The target is a DUF3168 domain-containing protein, with this sequence: MTTATTTVIAELARRVGVPVSSRMPGTPKPQAFIIVSRIGGGMEDWAIRGPRFLVECYAHTELDAEALAETVYEAWVRMRSGQIQSTTIDTLTRYDDPDPKLCRFQFTGGVRLLAH

The starting design is a minibinder of 93 residues: GEPLPKEKAERVIPSIRQRVDIYRMAEKGGDPESLKGLMERHLGSAQYFFDMYKKQVPEAEEVPPLDIENMSAEEIIAIIQKNLDLVAEKLKQ

Predicted starting complex, target first:
Amino acid sequence: MTTATTTVIAELARRVGVPVSSRMPGTPKPQAFIIVSRIGGGMEDWAIRGPRFLVECYAHTELDAEALAETVYEAWVRMRSGQIQSTTIDTLTRYDDPDPKLCRFQFTGGVRLLAH
Amino acid sequence: GEPLPKEKAERVIPSIRQRVDIYRMAEKGGDPESLKGLMERHLGSAQYFFDMYKKQVPEAEEVPPLDIENMSAEEIIAIIQKNLDLVAEKLKQ
Repeated sequence: MTTATTTVIAELARRVGVPVSSRMPGTPKPQAFIIVSRIGGGMEDWAIRGPRFLVECYAHTELDAEALAETVYEAWVRMRSGQIQSTTIDTLTRYDDPDPKLCRFQFTGGVRLLAH
Repeated sequence: GEPLPKEKAERVIPSIRQRVDIYRMAEKGGDPESLKGLMERHLGSAQYFFDMYKKQVPEAEEVPPLDIENMSAEEIIAIIQKNLDLVAEKLKQ
């Protein structure tokens, strides 16, 4: 059984050129990477799920993290598949990680998924 | 490690502060397994940040380890928010 998080990670990974996962990568970290975390949402009706996610975009410089995040933000807005019916998206914001080697931009967003 | 440059620290503080709601979501009976990883990462990041300021802000409290079964979201949040306020005040000096 494929979770909503797994479905979203797989589809986002097809559209962006960096690793996408649900957990922080181990050392050494990729030059740029994305973490997707489920933060809520449930059934909108018996046929449609409405999960919500936090999407964190990391790179080693501010400019690279912003560029990645803009690419990922645009990919999210357009993300559609057999299961992904539509998306919603909130503001893209810089929220840095305390690791001095990383810069991070993030957004939250929703996905409408077929329940089946 | 060593304190972050002031500019970076000022950007890190709101990033930690805005995510404290995950502890309330987990306590209210969300999907605790989904939130466990996010909580562990957030708590670890917060404590890592506070440890950088241990000498400058010795009064900052250590955040207790995450215990999903017995945690108090409001207790964890209060410690994190207080520590963030202490570091933020120190940065203004």

The site spans a set of target strands, carrying Ile35, Ser37, Leu54, Glu56 and Arg104, and a loop that includes Tyr95, Asp96, Asp97 and Pro98. The binder's first helix lies against that loop, while its second reaches both the strands and target Pro98. All structures and effects on binding described here are computed predictions, not measurements. Each step mutates the running best, the most favorable binder so far.

What does Lys8Arg/Gln18Asn/Ser45Ala/Pro65Ala do to the starting design?

It is predicted to improve binding, and it becomes the running best. In the first helix, Arg8 keeps the lysine's salt bridge to target Asp96 and its hydrogen bonds to the loop backbone, while also reaching target Pro100 and the backbone of Asp99. Asn18 stays against target Tyr95 and adds a hydrogen bond to Gln106. Ala45 rests on target Pro98 as the serine did, and position 65 lies outside the interface. The added contacts may help, but no single mutation can take the credit.

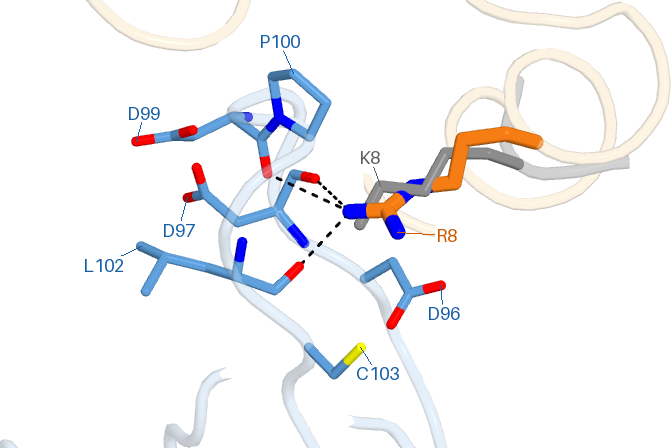
Lys8Arg beside target Asp96, Asp97, Asp99 and Pro100, with the old side chain gray, the new one orange and the target's residues blue. The close-ups each come from a single predicted structure, whose polar contacts are dashed; only those that persist from model to model count as bonds in the text.

How does Pro14Trp/Ser34Phe/Leu38Ser/Met52Phe fare?

Predicted binding is far weaker, and the variant has no reliable placement on the target. In the running best, Ser34 sits against target Arg38, and Leu38 grazes target Ser37, Ile39 and Leu54, while Pro14 and Met52 only brush the target loop. The aromatic rings may crowd these spots, or losing the leucine may remove useful nonpolar surface.

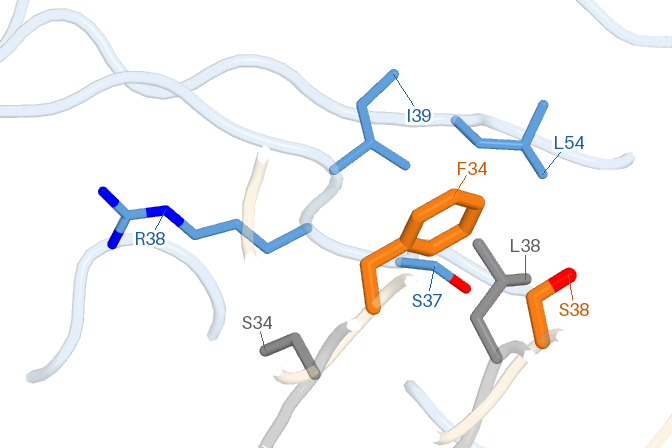
Ser34Phe and Leu38Ser laid onto the earlier design's pose, near target Ser37, Arg38, Ile39 and Leu54.

What follows from Asn83Val, in the fourth helix?

This mutation is expected to hurt badly. Neither side chain makes a lasting contact with the target, so the contacts do not explain the result. An effect on the binder's own fold is one possibility.

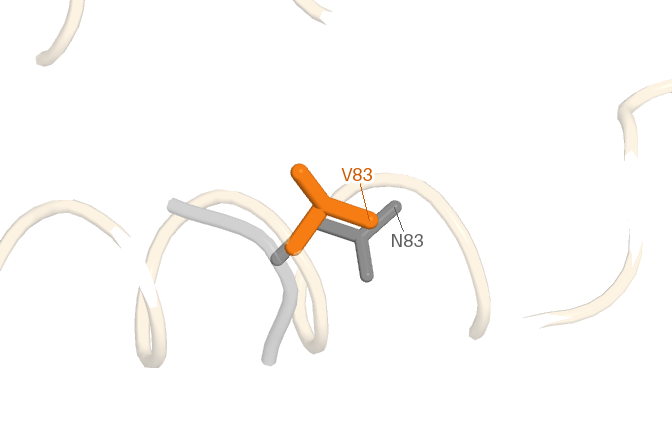
Asn83Val, with no target residue close enough to be drawn.

Does Ile13Leu/Ser34Glu/Ala45Asp/Tyr48Phe help or hurt?

It is predicted to impair binding severely. Glu34 gains a salt bridge to target Arg38, Phe48 keeps the tyrosine's contact with target Pro98, and position 13 stays off the interface. Asp45, however, brings a negative charge close to target Asp97, where alanine offered only a methyl group against Pro98. Repulsion there is a plausible cause, though this step does not isolate it.

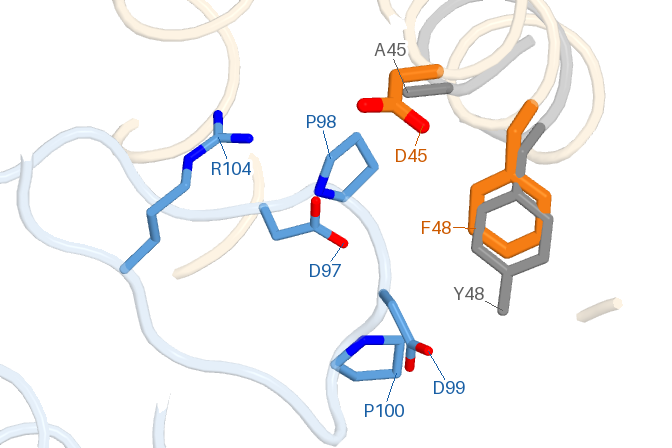
Ala45Asp and Tyr48Phe by target Asp97, Pro98 and Asp99.

What happens with Arg8Lys/Pro14Lys/Asn18His/Ile79Ala?

Predicted binding falls sharply, and the complex is too uncertain for new contacts to be read. The step alters Arg8, which holds the target loop, and Asn18, which hydrogen bonds to target Gln106. Pro14 only skims target Tyr95. Ile79 has no steady target partner, but trimming it to alanine could loosen the binder's helical bundle.

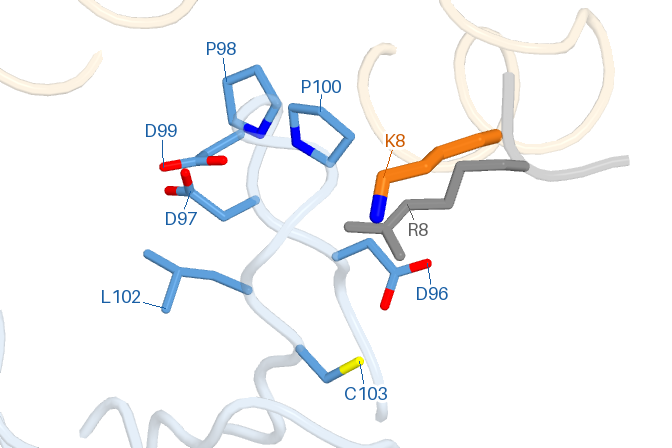
Arg8Lys near target Asp96, Asp97, Asp99 and Leu102.

How does Arg19Tyr, in the first helix, compare with the running best?

It is expected to hurt. Arg19 forms a salt bridge with target Glu56 and a hydrogen bond with Gln106, despite lying near the target's positive Arg104. Tyrosine lies against target Glu56 and Arg104 and hydrogen bonds to both, but it carries no charge. The ion pair seems to be worth more than these neutral contacts and the relief from a nearby like charge.

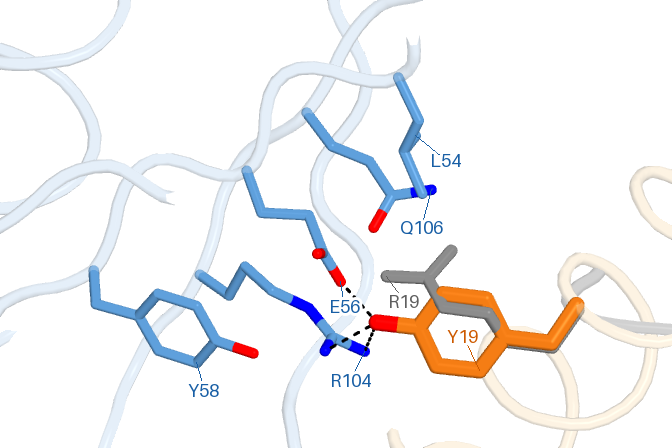
Arg19Tyr among target Glu56, Tyr58, Arg104 and Gln106.

What is the effect of Leu4Val/Arg19Tyr/Ala26Arg/Tyr48Trp?

Binding is predicted to be much weaker, with no dependable bound arrangement. Besides removing the Arg19 salt bridge, the step changes nonpolar contacts: Leu4 on target Pro100, Ala26 on target Ile39 and Tyr48 on target Pro98. The drop exceeds that of Arg19Tyr alone, which suggests that at least one of the other mutations adds harm.

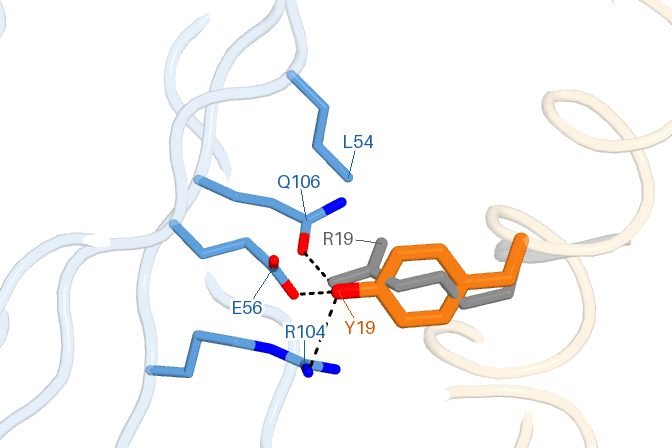
Arg19Tyr with target Leu54, Glu56, Arg104 and Gln106.

Where does Leu4Ile/Ala26Val/Ser34Asp/Phe49Trp lead?

It is predicted to impair binding greatly, and the binder's position becomes uncertain. The original residues meet target Pro100, Ile39, Arg38 and Pro98, respectively. An aspartate near target Arg38 looks attractive by charge, but no such pairing can be confirmed. The new side chains may simply have the wrong shapes for these spaces.

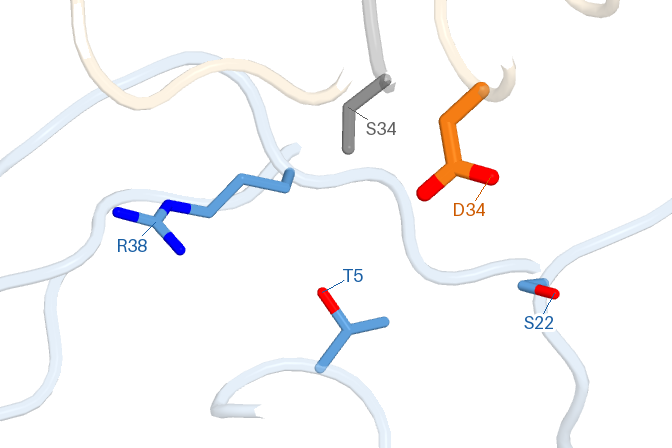
Ser34Asp near target Thr5, Ser22 and Arg38.

What does the charge reversal Arg8Asp do?

Predicted binding is weaker. Arg8 pairs with target Asp96 and donates hydrogen bonds to the loop backbone, whereas Asp8 makes no stable contact at all. Binder Phe49 also loses its hold on target Pro98. A short acidic side chain is probably a poor match for a loop already rich in aspartate.

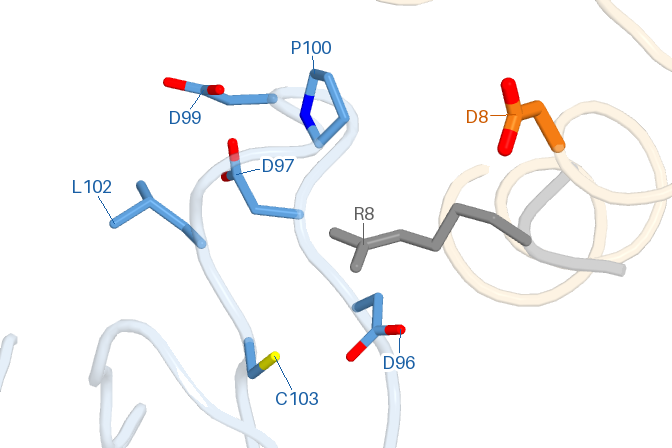
Arg8Asp beside target Asp96, Asp97, Asp99 and Leu102.

How does the design respond to Arg11Asp/Asn18Phe/Arg19Lys/Arg41Gln?

The combination is expected to hurt a great deal, and it yields no trustworthy complex. It removes the positive charges with which Arg11 pairs with target Asp96 and Arg41 with target Glu56, along with the Asn18 amide that bonds to target Gln106. Lys19 keeps its charge but has less hydrogen-bonding reach than arginine. Disturbing so many polar links at once likely accounts for the loss.

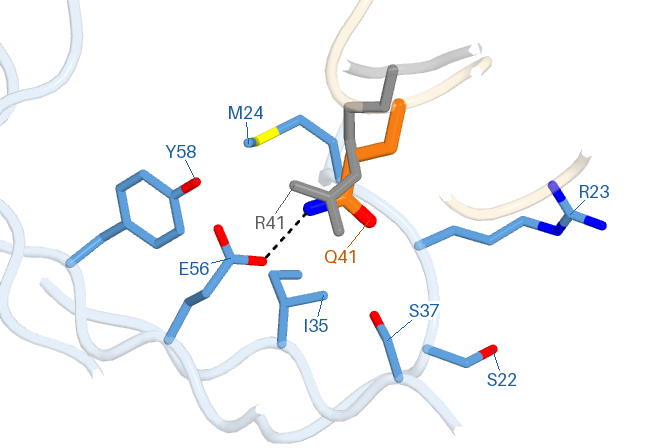
Arg41Gln among target Met24, Ile35, Ser37 and Glu56.

What comes of His42Leu, in the second helix?

It is predicted to improve binding greatly and is carried forward in the running best. Neither histidine nor leucine has a steady contact with the target, so the effect appears indirect. Binder Arg19 gains a salt bridge to target Asp97 and trades its hydrogen bond to Gln106 for one to Tyr58. Binder Leu4 reaches target Pro98, while Arg8 lets go of the backbone of target Asp99. Leucine favors helices and packs well between them, so it may settle the binder in a shape that presents Arg19 better.

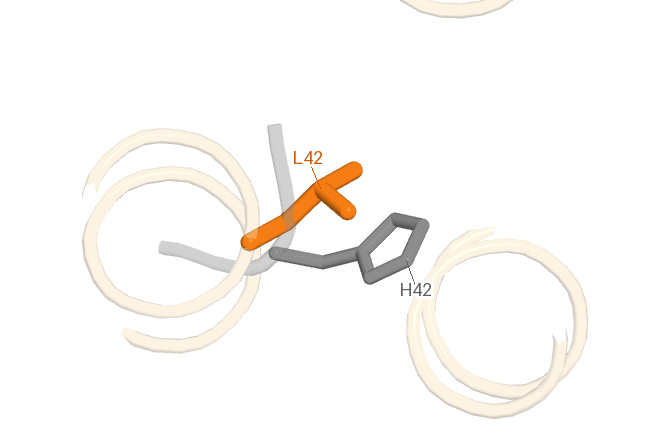
His42Leu, with no target residue near enough to appear.

Is predicted binding stronger or weaker after Asn18Ser/Arg19Met/Glu33Leu/Glu40Ser?

It is predicted to be far weaker. Ser18 still touches target Tyr95 but lacks the asparagine's hydrogen bonds to Tyr95 and Gln106. Met19 gives up the links to target Glu56, Asp97 and Tyr58. In the second helix, Glu33 and Glu40 both form salt bridges with target Arg23, and their replacements lose touch with the target. These polar contacts appear to matter as a group, though their shares cannot be separated.

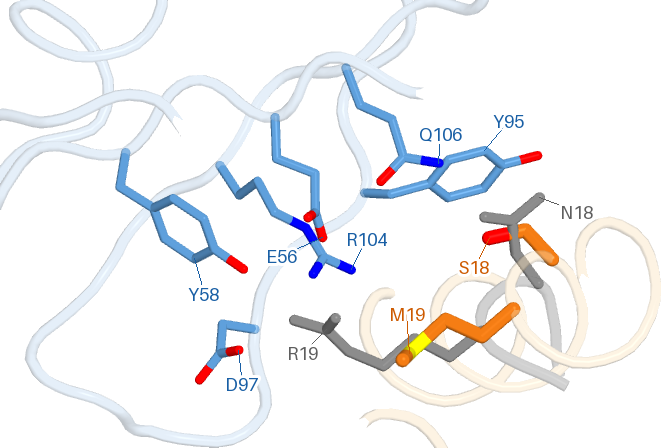
Arg19Met and Asn18Ser with target Glu56, Tyr58, Tyr95, Asp97 and Gln106.

What happens with Pro14Lys/Lys36Glu/Pro64Leu/Gln81Glu?

This set is expected to help, and it becomes the running best. Lys36 lay against target Arg23, one positive side chain on another, and Glu36 turns that contact into a salt bridge. Lys14 only brushes target Tyr95, as the proline did, and positions 64 and 81 are away from the interface. The charge match is an appealing explanation, but replacing prolines in helices could also contribute.

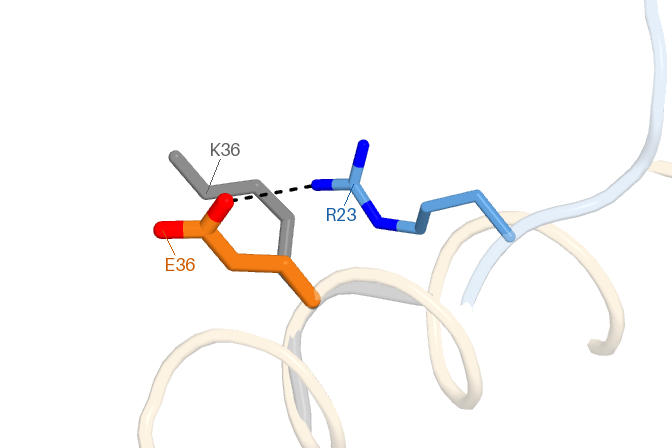
Lys36Glu next to target Arg23.

How does Arg41Ile fare?

The mutation is predicted to impair binding. Isoleucine preserves the packing against target Met24 and Ile35, but it cannot reproduce the arginine's hydrogen bond to target Ser37 or salt bridge to Glu56. The bridge from binder Arg19 to target Asp97 also disappears. Arginine seems to suit this spot because it offers both a nonpolar stem and a charged tip.

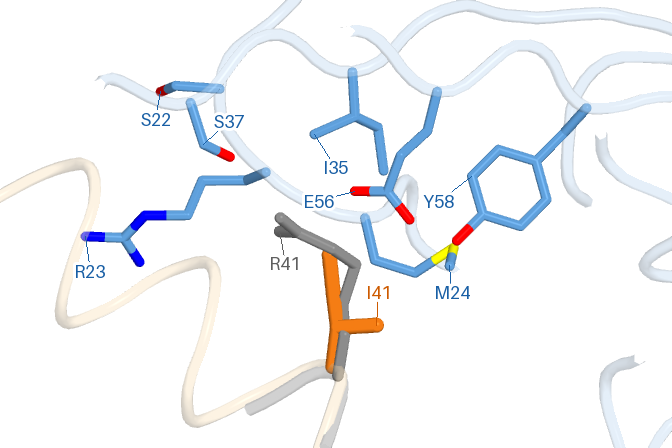
Arg41Ile among target Met24, Ile35, Ser37 and Glu56.

What does Glu33Asp/Ser34Phe/Tyr48Gln/Phe49His, all in the second helix, do?

Predicted binding weakens drastically, leaving no clear way for the binder to sit. In the running best, Glu33 engages target Ser22 and Arg23, Ser34 hydrogen bonds to the backbone of target Arg38, and the rings of Tyr48 and Phe49 cover target Pro98. Aromatic faces pack well against proline, so more polar replacements may be costly. The shorter acid at 33 or the bulk at 34 could equally be responsible.

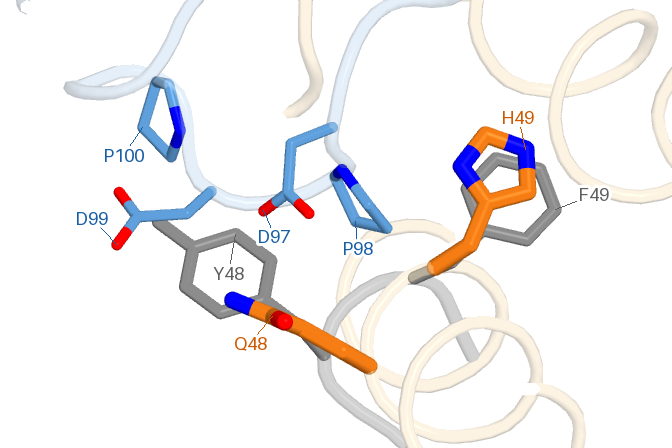
Tyr48Gln and Phe49His by target Asp97, Pro98, Asp99 and Pro100.

What is the result of Arg19Phe/Gly29Ala/Tyr48Met/Met52Tyr?

It is expected to hurt. Phe19 finds target Leu54 but abandons the arginine's partners, Glu56, Asp97 and Tyr58. Gly29's backbone hydrogen bond to target Arg38 gives way to faint contacts from alanine. Met48 stays on target Pro98 and Asp99, and Tyr52 reaches target Pro100. The new packing apparently does not make up for the lost polar contacts.

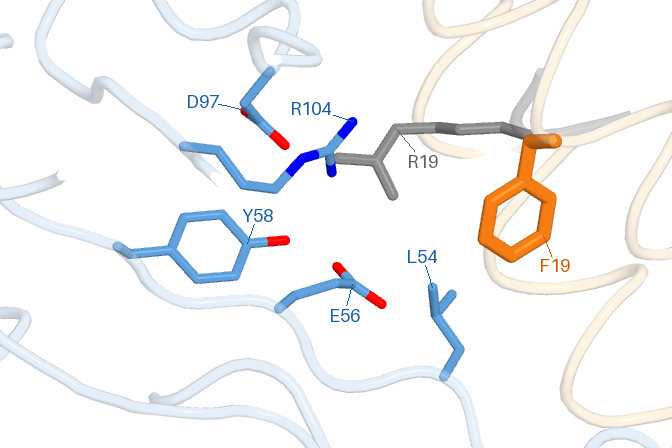
Arg19Phe with target Leu54, Glu56, Tyr58 and Asp97.

How does Ala26Glu/Glu36Gln/Ala45Phe/Phe49Trp compare?

Binding is predicted to suffer heavily, and no convincing pose emerges. The step puts a charge where Ala26 meets the nonpolar target Ile39 and neutralizes Glu36, a partner of target Arg23. It also enlarges residues 45 and 49, which already touch target Pro98. Crowding at the loop is one reasonable guess among several.

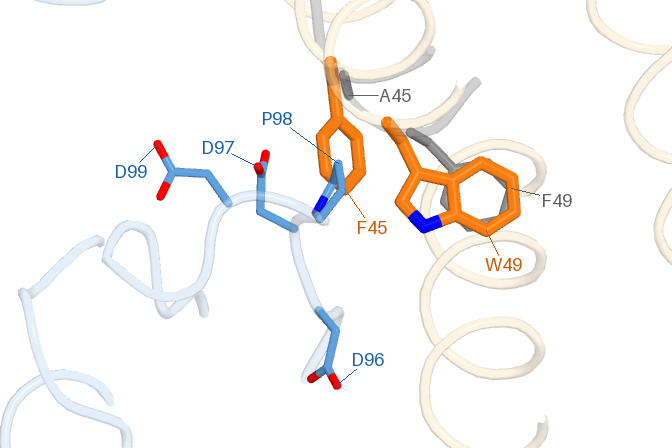
Ala45Phe and Phe49Trp laid onto the earlier design's pose, near target Asp96, Asp97, Pro98 and Asp99.

What does Arg8Lys do on its own?

Predicted binding is essentially unchanged, and the running best keeps its arginine. Lysine lies against target Asp96 without the arginine's salt bridge or its hydrogen bond to the backbone of target Asp97. Taken with Arg8Asp, this suggests that a long, positive side chain matters more here than those particular bonds.

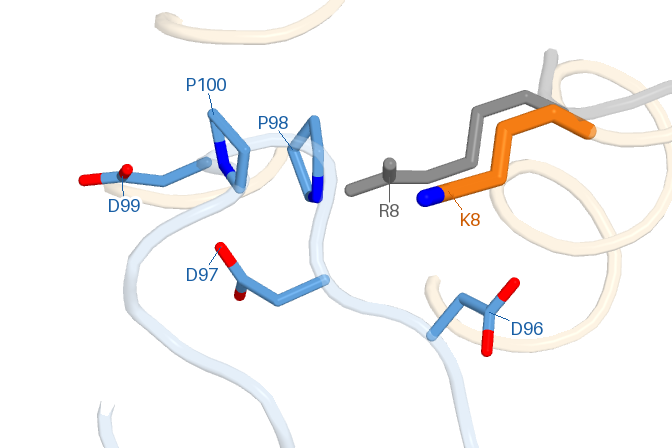
Arg8Lys beside target Asp96, Asp97 and Pro98.

The best design overall carries Lys8Arg/Pro14Lys/Gln18Asn/Lys36Glu/His42Leu/Ser45Ala/Pro64Leu/Pro65Ala/Gln81Glu, and its predicted binding is far stronger than that of the start, with a confidently modelled interface. Its sequence is: GEPLPKERAERVIKSIRNRVDIYRMAEKGGDPESLEGLMERLLGAAQYFFDMYKKQVPEAEEVLALDIENMSAEEIIAIIEKNLDLVAEKLKQ

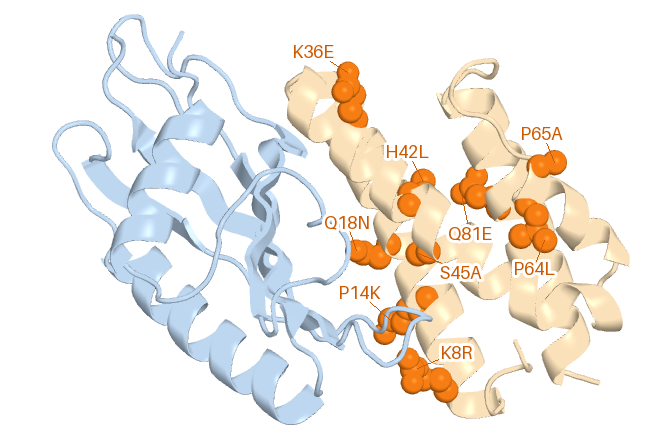
The whole final complex, with the target pale blue, the binder pale orange and the side chains that differ from the start as orange spheres.

The predictions favor a binder that matches this target's charges patch by patch. Arginines at binder positions 19 and 41 serve target Glu56 and its neighbors, and single mutations support both. Position 8 takes arginine or lysine beside target Asp96, which also pairs with binder Arg11. Leucine is strongly favored at 42, although it makes no steady contact itself. With less certainty, because the evidence comes from combined mutations, the predictions favor glutamates at 33, 36 and 40 around target Arg23, asparagine at 18, small residues at 26, 34 and 45, and Tyr48 and Phe49 over target Pro98.

They disfavor acidic side chains facing the target's aspartate-rich loop, trading salt bridges for nonpolar packing, and probably extra bulk where small residues already fit. Positions away from the interface also need care, since valine in place of binder Asn83 is enough to cause a large predicted loss.